Substitutions in a nanobody directed at an Agromyces DUF1918 protein

The surface covered by the binder is built mostly from β-strands, which present aromatic side chains, a few charged groups and stretches of accessible backbone. It belongs to a DUF1918 domain-containing protein from Agromyces, and the target sequence may represent only one domain of that protein. The binder is a nanobody (VHH) of 118 residues. All structures and effects described here come from computational prediction rather than measurement.

Target sequence: MEVIELRQTRELAAGDTLVNVHGRRFEVTKLVRVGRGIRVHYLTPEGDPGFFTAAPDAMSRVAAPIVVGSHAA

Starting nanobody: QVQLQESGGGLVQPGGSLRLSCIASGRTSIISEYGWFRQVPGKERTFVSGIFWATGDTYYVNSVKGRFTISRDRAKNTVYLQMNSLKPEDTAVYYCAASDLANYETYWGQGTQVTVSS

In silico complex, binder last:
């Protein structure tokens, strides 16, 4: 079971899973600093490339596993 | 849905200039950022330049700074890449991309070939 957490873009890493508002999951593959922002590269579930550029402190929606010992609601 | 139509590629000598265009149509109000990528055979697409649609803020990779300029025409829903001082290493297929940040969706054009050869 996973939860959606908000994580600053600067805290993303390759292998993280982004989740959009419709529940679709995208794998982060690369992060590159570009001027005043961070360009995030990702793959769709179909394997297609994608990207966005965001400020380092902008919040991204990330799927994260529930910590061991947590109750499912 | 967003559709992108690219144009302006071609053959040019070193030191020459080209202007690429990317006309966006469809549900373009969802797009937060446009970008240009390029790809040489056998390699992945690499980022070249981007522009935030709302603010007009721009970004470039170091290898093109001072030579390439990304811009927009809001009335025509068009993004441009002015490429000056072209070098043989700029030879690639150039792709326009449109990013929907809210949905983590990216739309791609068909690509246009740029060849810089003496």
């Amino acid at each position: 079971m996973e939860v959606i957490e908000l994580r600053q873009t600067r805290e993303l890493a390759a292998g993280d899973t982004l989740v959009n508002v419709h529940g679709r999951r995208f794998e982060v593959t690369k992060l590159v600093r570009v001027g005043r922002g961070i360009r995030v590269h990702y793959l769709t579930p179909e394997g297609d490339p994608g990207f966005f550029t965001a400020a380092p402190d902008a919040m991204s929606r990330v799927a994260a596993p529930i910590v061991v010992g947590s109750h499912a609601a | 849905q967003v559709q992108l139509q690219e144009s302006g590629g071609g053959l040019v000598q070193p030191g020459g200039s080209l202007r690429l265009s990317c006309i966006a149509s469809g549900r373009t109000s969802i797009i937060s950022e446009y970008g240009w990528f390029r790809q040489v055979p056998g390699k992945e697409r690499t980022f070249v330049s981007g522009i935030f649609w709302a603010t007009g803020d721009t970004y470039y990779v170091n290898s093109v700074k001072g030579r390439f300029t990304i811009s927009r025409d809001r009335a025509k829903n068009t993004v441009y890449l002015q490429m000056n001082s072209l070098k043989p290493e700029d030879t690639a297929v150039y792709y326009c991309a449109a990013s929907d940040l809210a949905n983590y969706e990216t739309y791609w054009g068909q690509g246009t070939q740029v060849t810089v050869s003496s």

Residues are numbered sequentially along each chain, without an antibody numbering scheme. In the starting model, the binder's CDR3 loop lies along target residues P49 to F52 and reaches a patch around L18, F26 and Y42. CDR1 meets target F51 and T53, CDR2 extends toward V34, and the framework touches R39, H41, P49 and F51. Each candidate is made from, and compared with, the best design so far, called the working design.

1. The first candidate carries S99->I in CDR3. The serine rests against target F51 and forms a hydrogen bond to its backbone. Relative to the working design, the substitution is predicted to make the nanobody a much poorer binder. No reliable bound arrangement emerges, so there are no new contacts to examine. Isoleucine lacks the hydroxyl and branches close to the main chain, and its bulk probably cannot be accommodated so near the target strand. Serine stays.

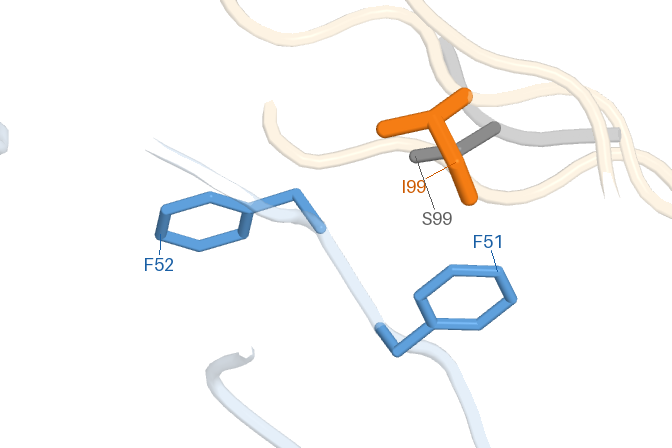
S99->I beside target F51 and F52, with the old side chain in gray, the new one in orange and target residues in blue. Here and below, any dashes link polar atoms that lie close in one sampled model; the discussion ignores those that don't recur across predictions.

2. In CDR2, Y59->H replaces a tyrosine that packs against target V34 and T53. According to the prediction, this variant binds better than the working design. The histidine keeps the contact with V34 and gives up the one with T53, so the contacts alone do not explain the gain. A smaller ring with polar nitrogens may suit a site bordered by arginine and threonine. This candidate becomes the working design.

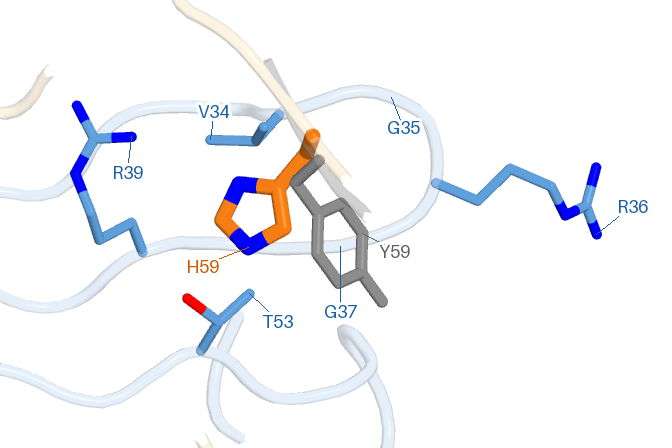
Y59->H with target V34, R39, T53 and neighboring residues.

3. Two CDR3 substitutions are combined, A97->W and E105->Q. The alanine packs against target F51, while the glutamate uses its backbone to hydrogen-bond to target Y42. Scored against the working design, the variant is predicted to bind far worse. W97 still touches F51, but Q105 only grazes Y42 and F51, and the whole binder shifts. Binder S32 and S99 now bond to the backbone of target T53, and binder F52 reaches target G37. Meanwhile, binder E33 loses its contacts with F51 and the T53 backbone, and binder F37 leaves target H41. The large indole may force the partners out of register, although the two substitutions cannot be judged separately. Neither is kept.

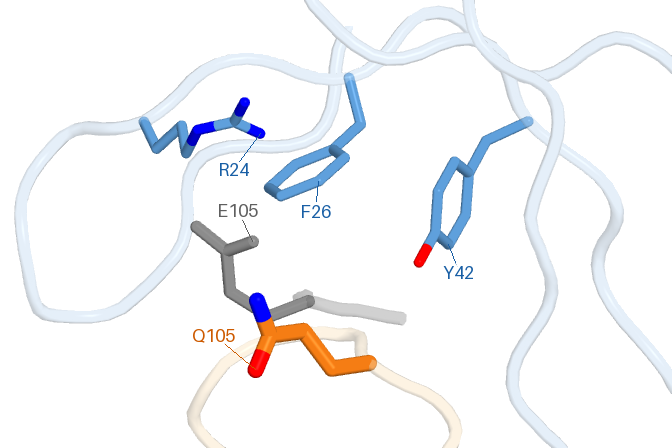
E105->Q with target R24, F26 and Y42.

4. This candidate pairs F52->M in CDR2 with S99->A in CDR3. Binder F52 packs against target T53, and S99 touches target F51 and bonds to its backbone. In the presence of both substitutions, predicted binding appears essentially unaffected. Methionine takes over the packing on T53, and alanine stays against F51 without the hydrogen bond. Unless the two effects cancel, small size seems to matter more at position 99 than the hydroxyl does. The working design is unchanged.

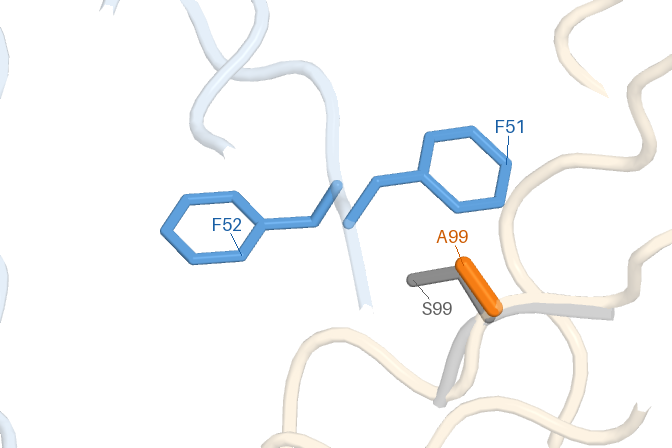
S99->A next to target F51 and F52.

5. What is modeled next is D57->W in CDR2. The aspartate formed a salt bridge with target R36 in the starting model, but has no steady partner in the working design. The substitution is predicted to enhance binding. The tryptophan packs against target V34, and binder H59 gains a hydrogen bond to target R39. The likely benefit is that an idle charge gives way to a broad ring able to cover a hydrophobic side chain, perhaps positioning the nearby histidine as well. W57 joins H59 in the working design.

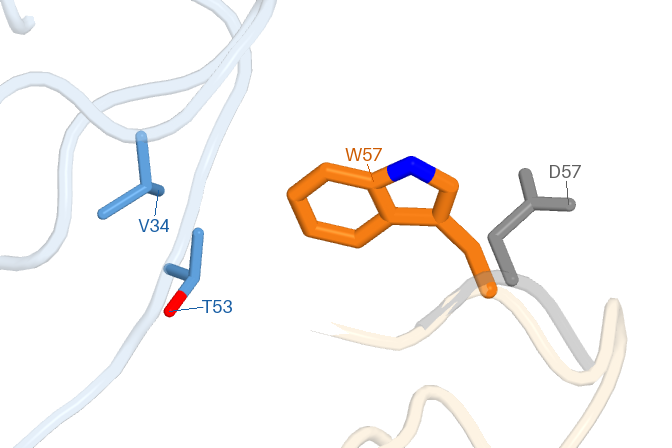
D57->W with target V34 and T53.

6. Y104->F removes a single hydroxyl from CDR3. The tyrosine packs against target L18, V19, N20, F26 and F52. Its backbone bonds to target Y42, and its hydroxyl to the backbone of target R61. The substitution leaves the nanobody a weaker binder in the prediction. Phenylalanine preserves the packing and the bond to Y42, but cannot make the bond to R61. This comparison suggests that the hydroxyl contributes in its own right, by anchoring the far end of the ring. Tyrosine is retained.

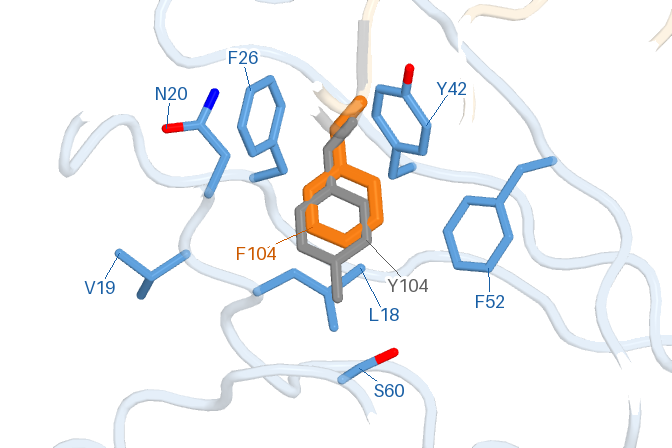
Y104->F among target L18, V19, N20, F26, Y42, F52 and S60.

7. F52->Y adds a hydroxyl to the CDR2 phenylalanine that rests on target T53. Relative to the working design, the result is predicted to be an equivalent binder. The tyrosine keeps the packing and forms hydrogen bonds to the backbone of target T53 and A54, while binder W57 gains contact with T53. These additions bring no evident advantage, possibly because the new bonds only replace those that the same groups would make with water. The substitution is not carried forward.

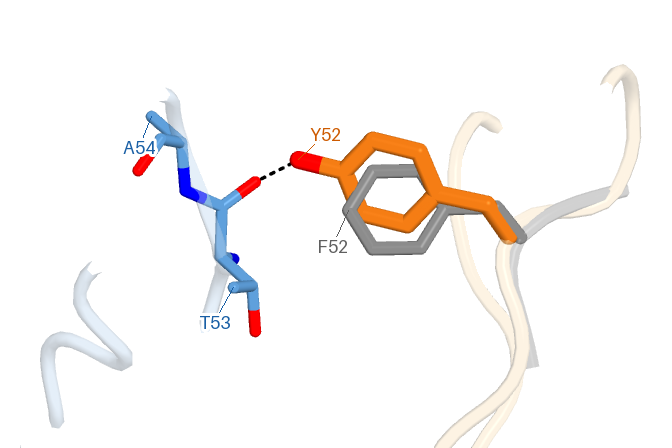
F52->Y in the binder, beside target T53 and A54.

8. H59->F in CDR2 is combined with Y104->E in CDR3. The histidine touches target V34 and bonds to R39, and the tyrosine occupies the patch around target L18 and F26 while bonding to the R61 backbone. According to the prediction, this variant binds far worse than the working design. F59 keeps V34 but loses the bond to R39. E104 retains contact with N20, F26 and F52 and the backbone bond to Y42, but loses L18, V19 and R61. Placing a carboxylate among nonpolar side chains is probably costly, though either substitution could contribute. Both are discarded.

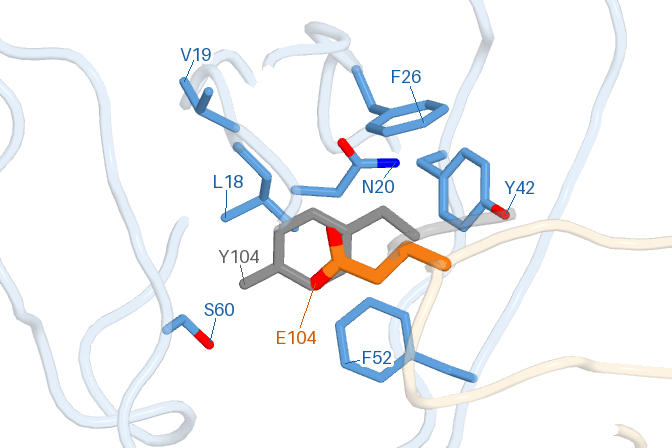
Y104->E with target L18, V19, N20, F26, Y42, F52 and S60.

9. The next candidate contains F52->Q in CDR2 and L101->I in CDR3. Binder F52 packs against target T53, and binder L101 against the target's own F52. When the variant is compared with the working design, its computed binding is judged better. Glutamine exchanges the packing for a hydrogen bond to the T53 backbone, and isoleucine keeps the contact that leucine made. A flexible amide may suit this stretch of backbone, but tyrosine also bonded there without benefit, so the bond alone is an incomplete explanation. The gain belongs to the pair, and both substitutions enter the working design.

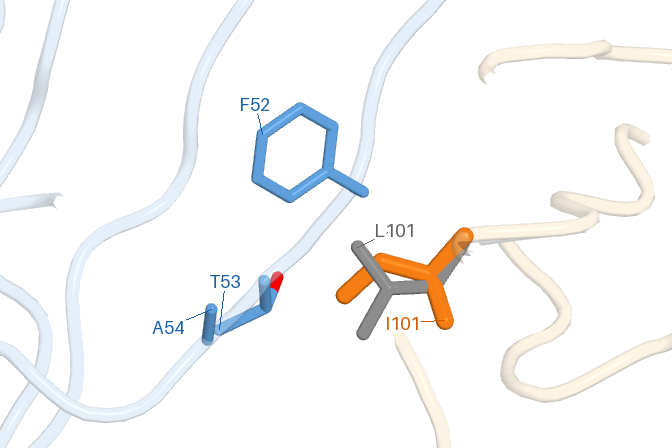
L101->I in the binder, near target F52, T53 and A54.

10. H59->Q alters a CDR2 residue that now packs against target V34 and R39 and forms hydrogen bonds to R39 and T53. In the presence of the glutamine, modeled binding appears about the same. Q59 keeps V34 and the hydrogen bonds but no longer packs on R39, and binder F47 in the framework gains contact with target H41 and F51. Glutamine and histidine both offer a donor and an acceptor at a similar reach, which probably lets one stand in for the other. Histidine remains.

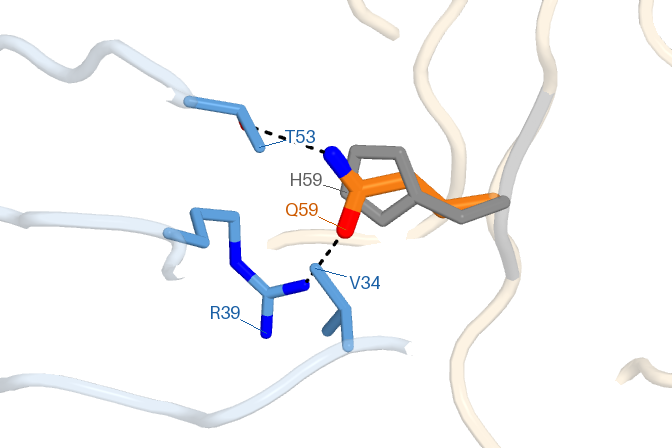
H59->Q with target V34, R39 and T53.

11. Here G35->E in CDR1 accompanies Y104->P in CDR3. The glycine makes only marginal contact with target F51, whereas the tyrosine packs across the L18 and F26 patch and bonds to target Y42 and R61. The pair is predicted to impair binding severely, and the model finds no dependable placement for the binder. Proline removes both the aromatic ring and the backbone NH, while glutamate introduces bulk and charge where there was no side chain. Either could be disruptive, and neither is adopted.

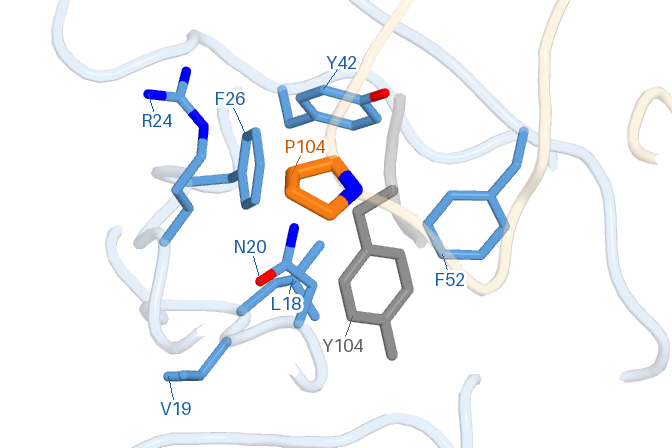
Y104->P, with the variant laid onto the earlier design's pose, near target L18, V19, N20, R24, F26, Y42 and F52.

12. I101->E places a charge at the CDR3 position that packs against target F52. The substitution leaves the nanobody an equally good binder by prediction. Glutamate still touches F52, presumably through its methylene groups, with the carboxylate free to face solvent. Such tolerance suggests a partly exposed site at the rim of the interface. The working design keeps isoleucine.

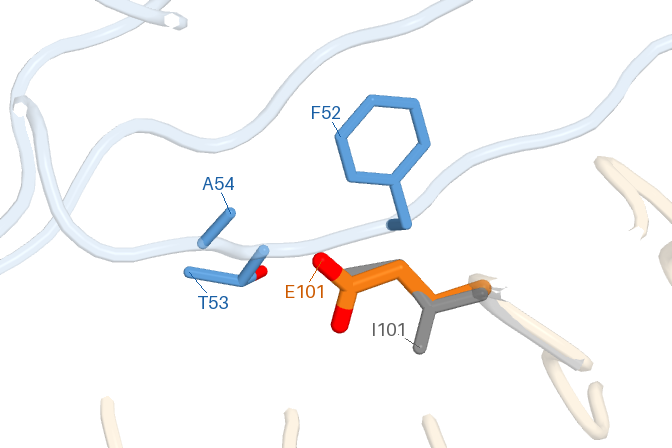
I101->E in the binder, near target F52, T53 and A54.

13. Y104->A reduces the CDR3 tyrosine to a methyl group, removing the ring that contacts target L18, V19, N20, F26 and F52 and the hydroxyl that bonds to R61. Relative to the working design, this is expected to give a poorer binder. Alanine keeps only the contact with F26 and the backbone bond to Y42, and binder H59 loses its bond to target T53. The loop apparently stays attached through its main chain while leaving much of the patch uncovered. The candidate is set aside.

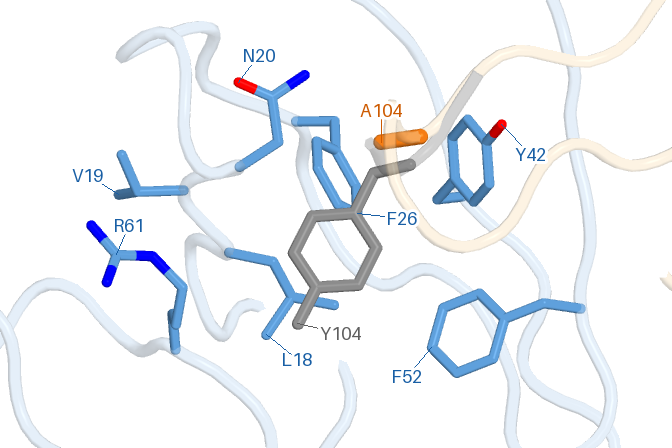
Y104->A with target L18, V19, N20, F26, Y42, F52 and R61.

14. S99->F puts an aromatic ring in place of the CDR3 serine that touches target F51 and bonds to its backbone. According to the prediction, the variant binds far worse than the working design. The ring packs against target Y42 and F52 instead of F51, and binder R45 reaches target P49. However, binder E105 loses its backbone bond to Y42, binder T106 leaves target G50, and binder F37 leaves target H41. The ring seems to find room only by displacing its surroundings, consistent with a size limit at this position. Serine is kept.

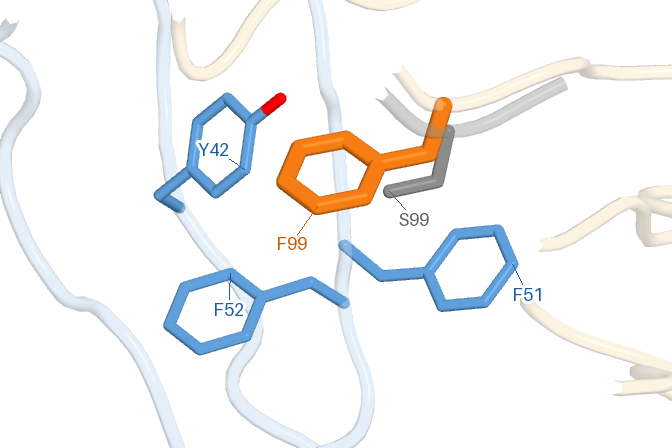
S99->F with target Y42, F51 and F52.

15. E33->Q in CDR1 is tested together with S99->R in CDR3. The glutamate packs against target F51 and bonds to both the side chain and the backbone of T53, while the serine touches F51 and bonds to its backbone. Assessed against the working design, the variant has much worse predicted binding. No convincing complex is obtained. Arginine may well overfill position 99, as isoleucine and phenylalanine appear to, so the result says little about Q33 itself. Neither substitution is retained.

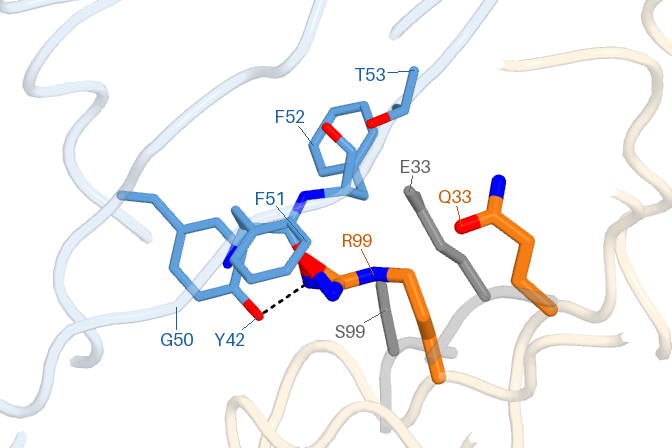
S99->R and E33->Q near target Y42, G50, F51, F52 and T53.

16. Y104->R introduces a long, positively charged side chain in CDR3, where tyrosine covers the target's L18 and F26 patch and bonds to the R61 backbone. In its presence, computed binding appears greatly diminished. Arginine keeps N20, F26, F52 and the backbone bond to Y42, and adds a bond to target S60, but loses L18, V19 and R61. Although binder F47 gains contact with target H41, binder Q52 and H59 lose their bonds to T53, and binder E105 its bond to Y42. Since arginine fares worse than alanine did, a poorly accommodated charge may cost more here than an empty space. Tyrosine stays.

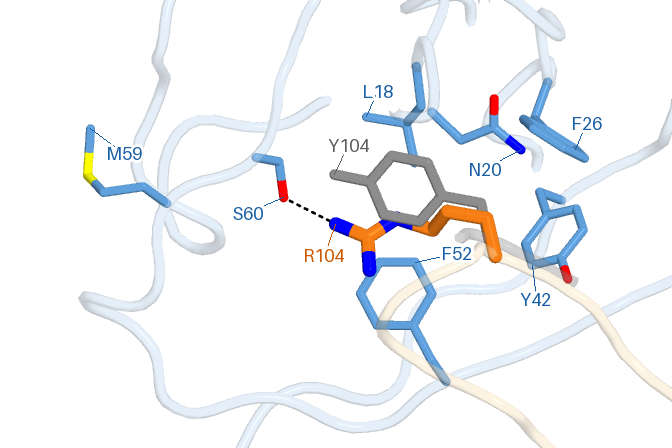
Y104->R with target L18, N20, F26, Y42, F52, M59 and S60.

17. This candidate combines Y34->I in CDR1 with Y104->G in CDR3. Binder Y34 only brushes target F51, while Y104 packs across the L18 and F26 patch and bonds to target Y42 and R61. As modeled, the pair appears to impair binding greatly. I34 remains marginal to the interface, and G104 makes only faint contact with N20, F26 and Y42. The backbone bonds from binder positions 104 and 105 to Y42 disappear, as does the bond from H59 to target T53. Glycine may loosen the loop as well as vacate the patch, although an effect of I34 on the nanobody's fold cannot be excluded. The working design stands.

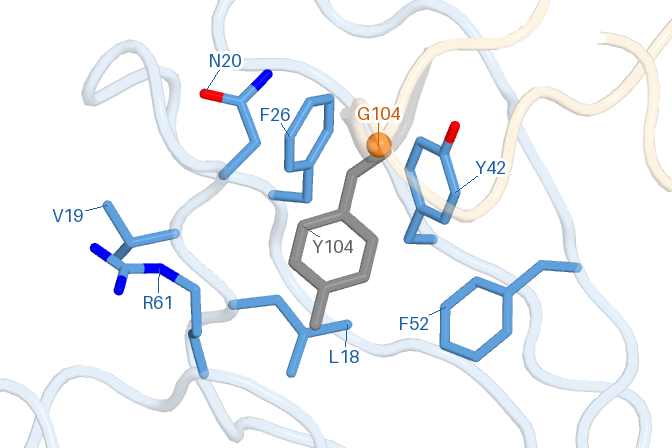
Y104->G with target L18, V19, N20, F26, Y42, F52 and R61.

The best design overall is candidate 9, which carries F52->Q, D57->W, Y59->H and L101->I. It is predicted to bind far better than the starting nanobody, and its interface is modeled with confidence.

Final nanobody: QVQLQESGGGLVQPGGSLRLSCIASGRTSIISEYGWFRQVPGKERTFVSGIQWATGWTHYVNSVKGRFTISRDRAKNTVYLQMNSLKPEDTAVYYCAASDIANYETYWGQGTQVTVSS

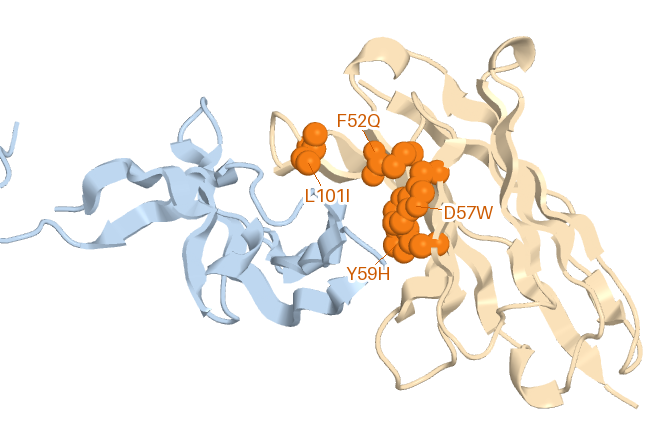
The final complex, with the target in pale blue, the binder in pale orange and the side chains that differ from the start as orange spheres.

For this target, the predictions favor a CDR3 that lies close against the strands. Binder position 104 is best served by tyrosine, whose ring covers target L18, V19, N20, F26 and F52 and whose hydroxyl reaches the R61 backbone. Position 99 calls for a small residue against target F51, either serine or probably alanine. Around these, the final model retains binder E33 on target T53, A97 and F37 on target F51, N103 on N20, E105 on R24 and Y42, T106 on Y42, G50 and F51, and W108 on P49. None of these supporting positions is varied alone, so their individual importance is uncertain.

In CDR2, the predictions favor tryptophan at binder position 57 to cover target V34, and histidine or glutamine at 59 to bond with target R39 and T53. Positions 52 and 101 are more permissive, with glutamine and isoleucine favored as a pair. The changes to avoid are bulk at 99 and any loss of the ring or hydroxyl at 104, especially in exchange for a charge. More generally, new contacts do not appear to compensate for disturbing the backbone hydrogen bonds that hold CDR3 against the target.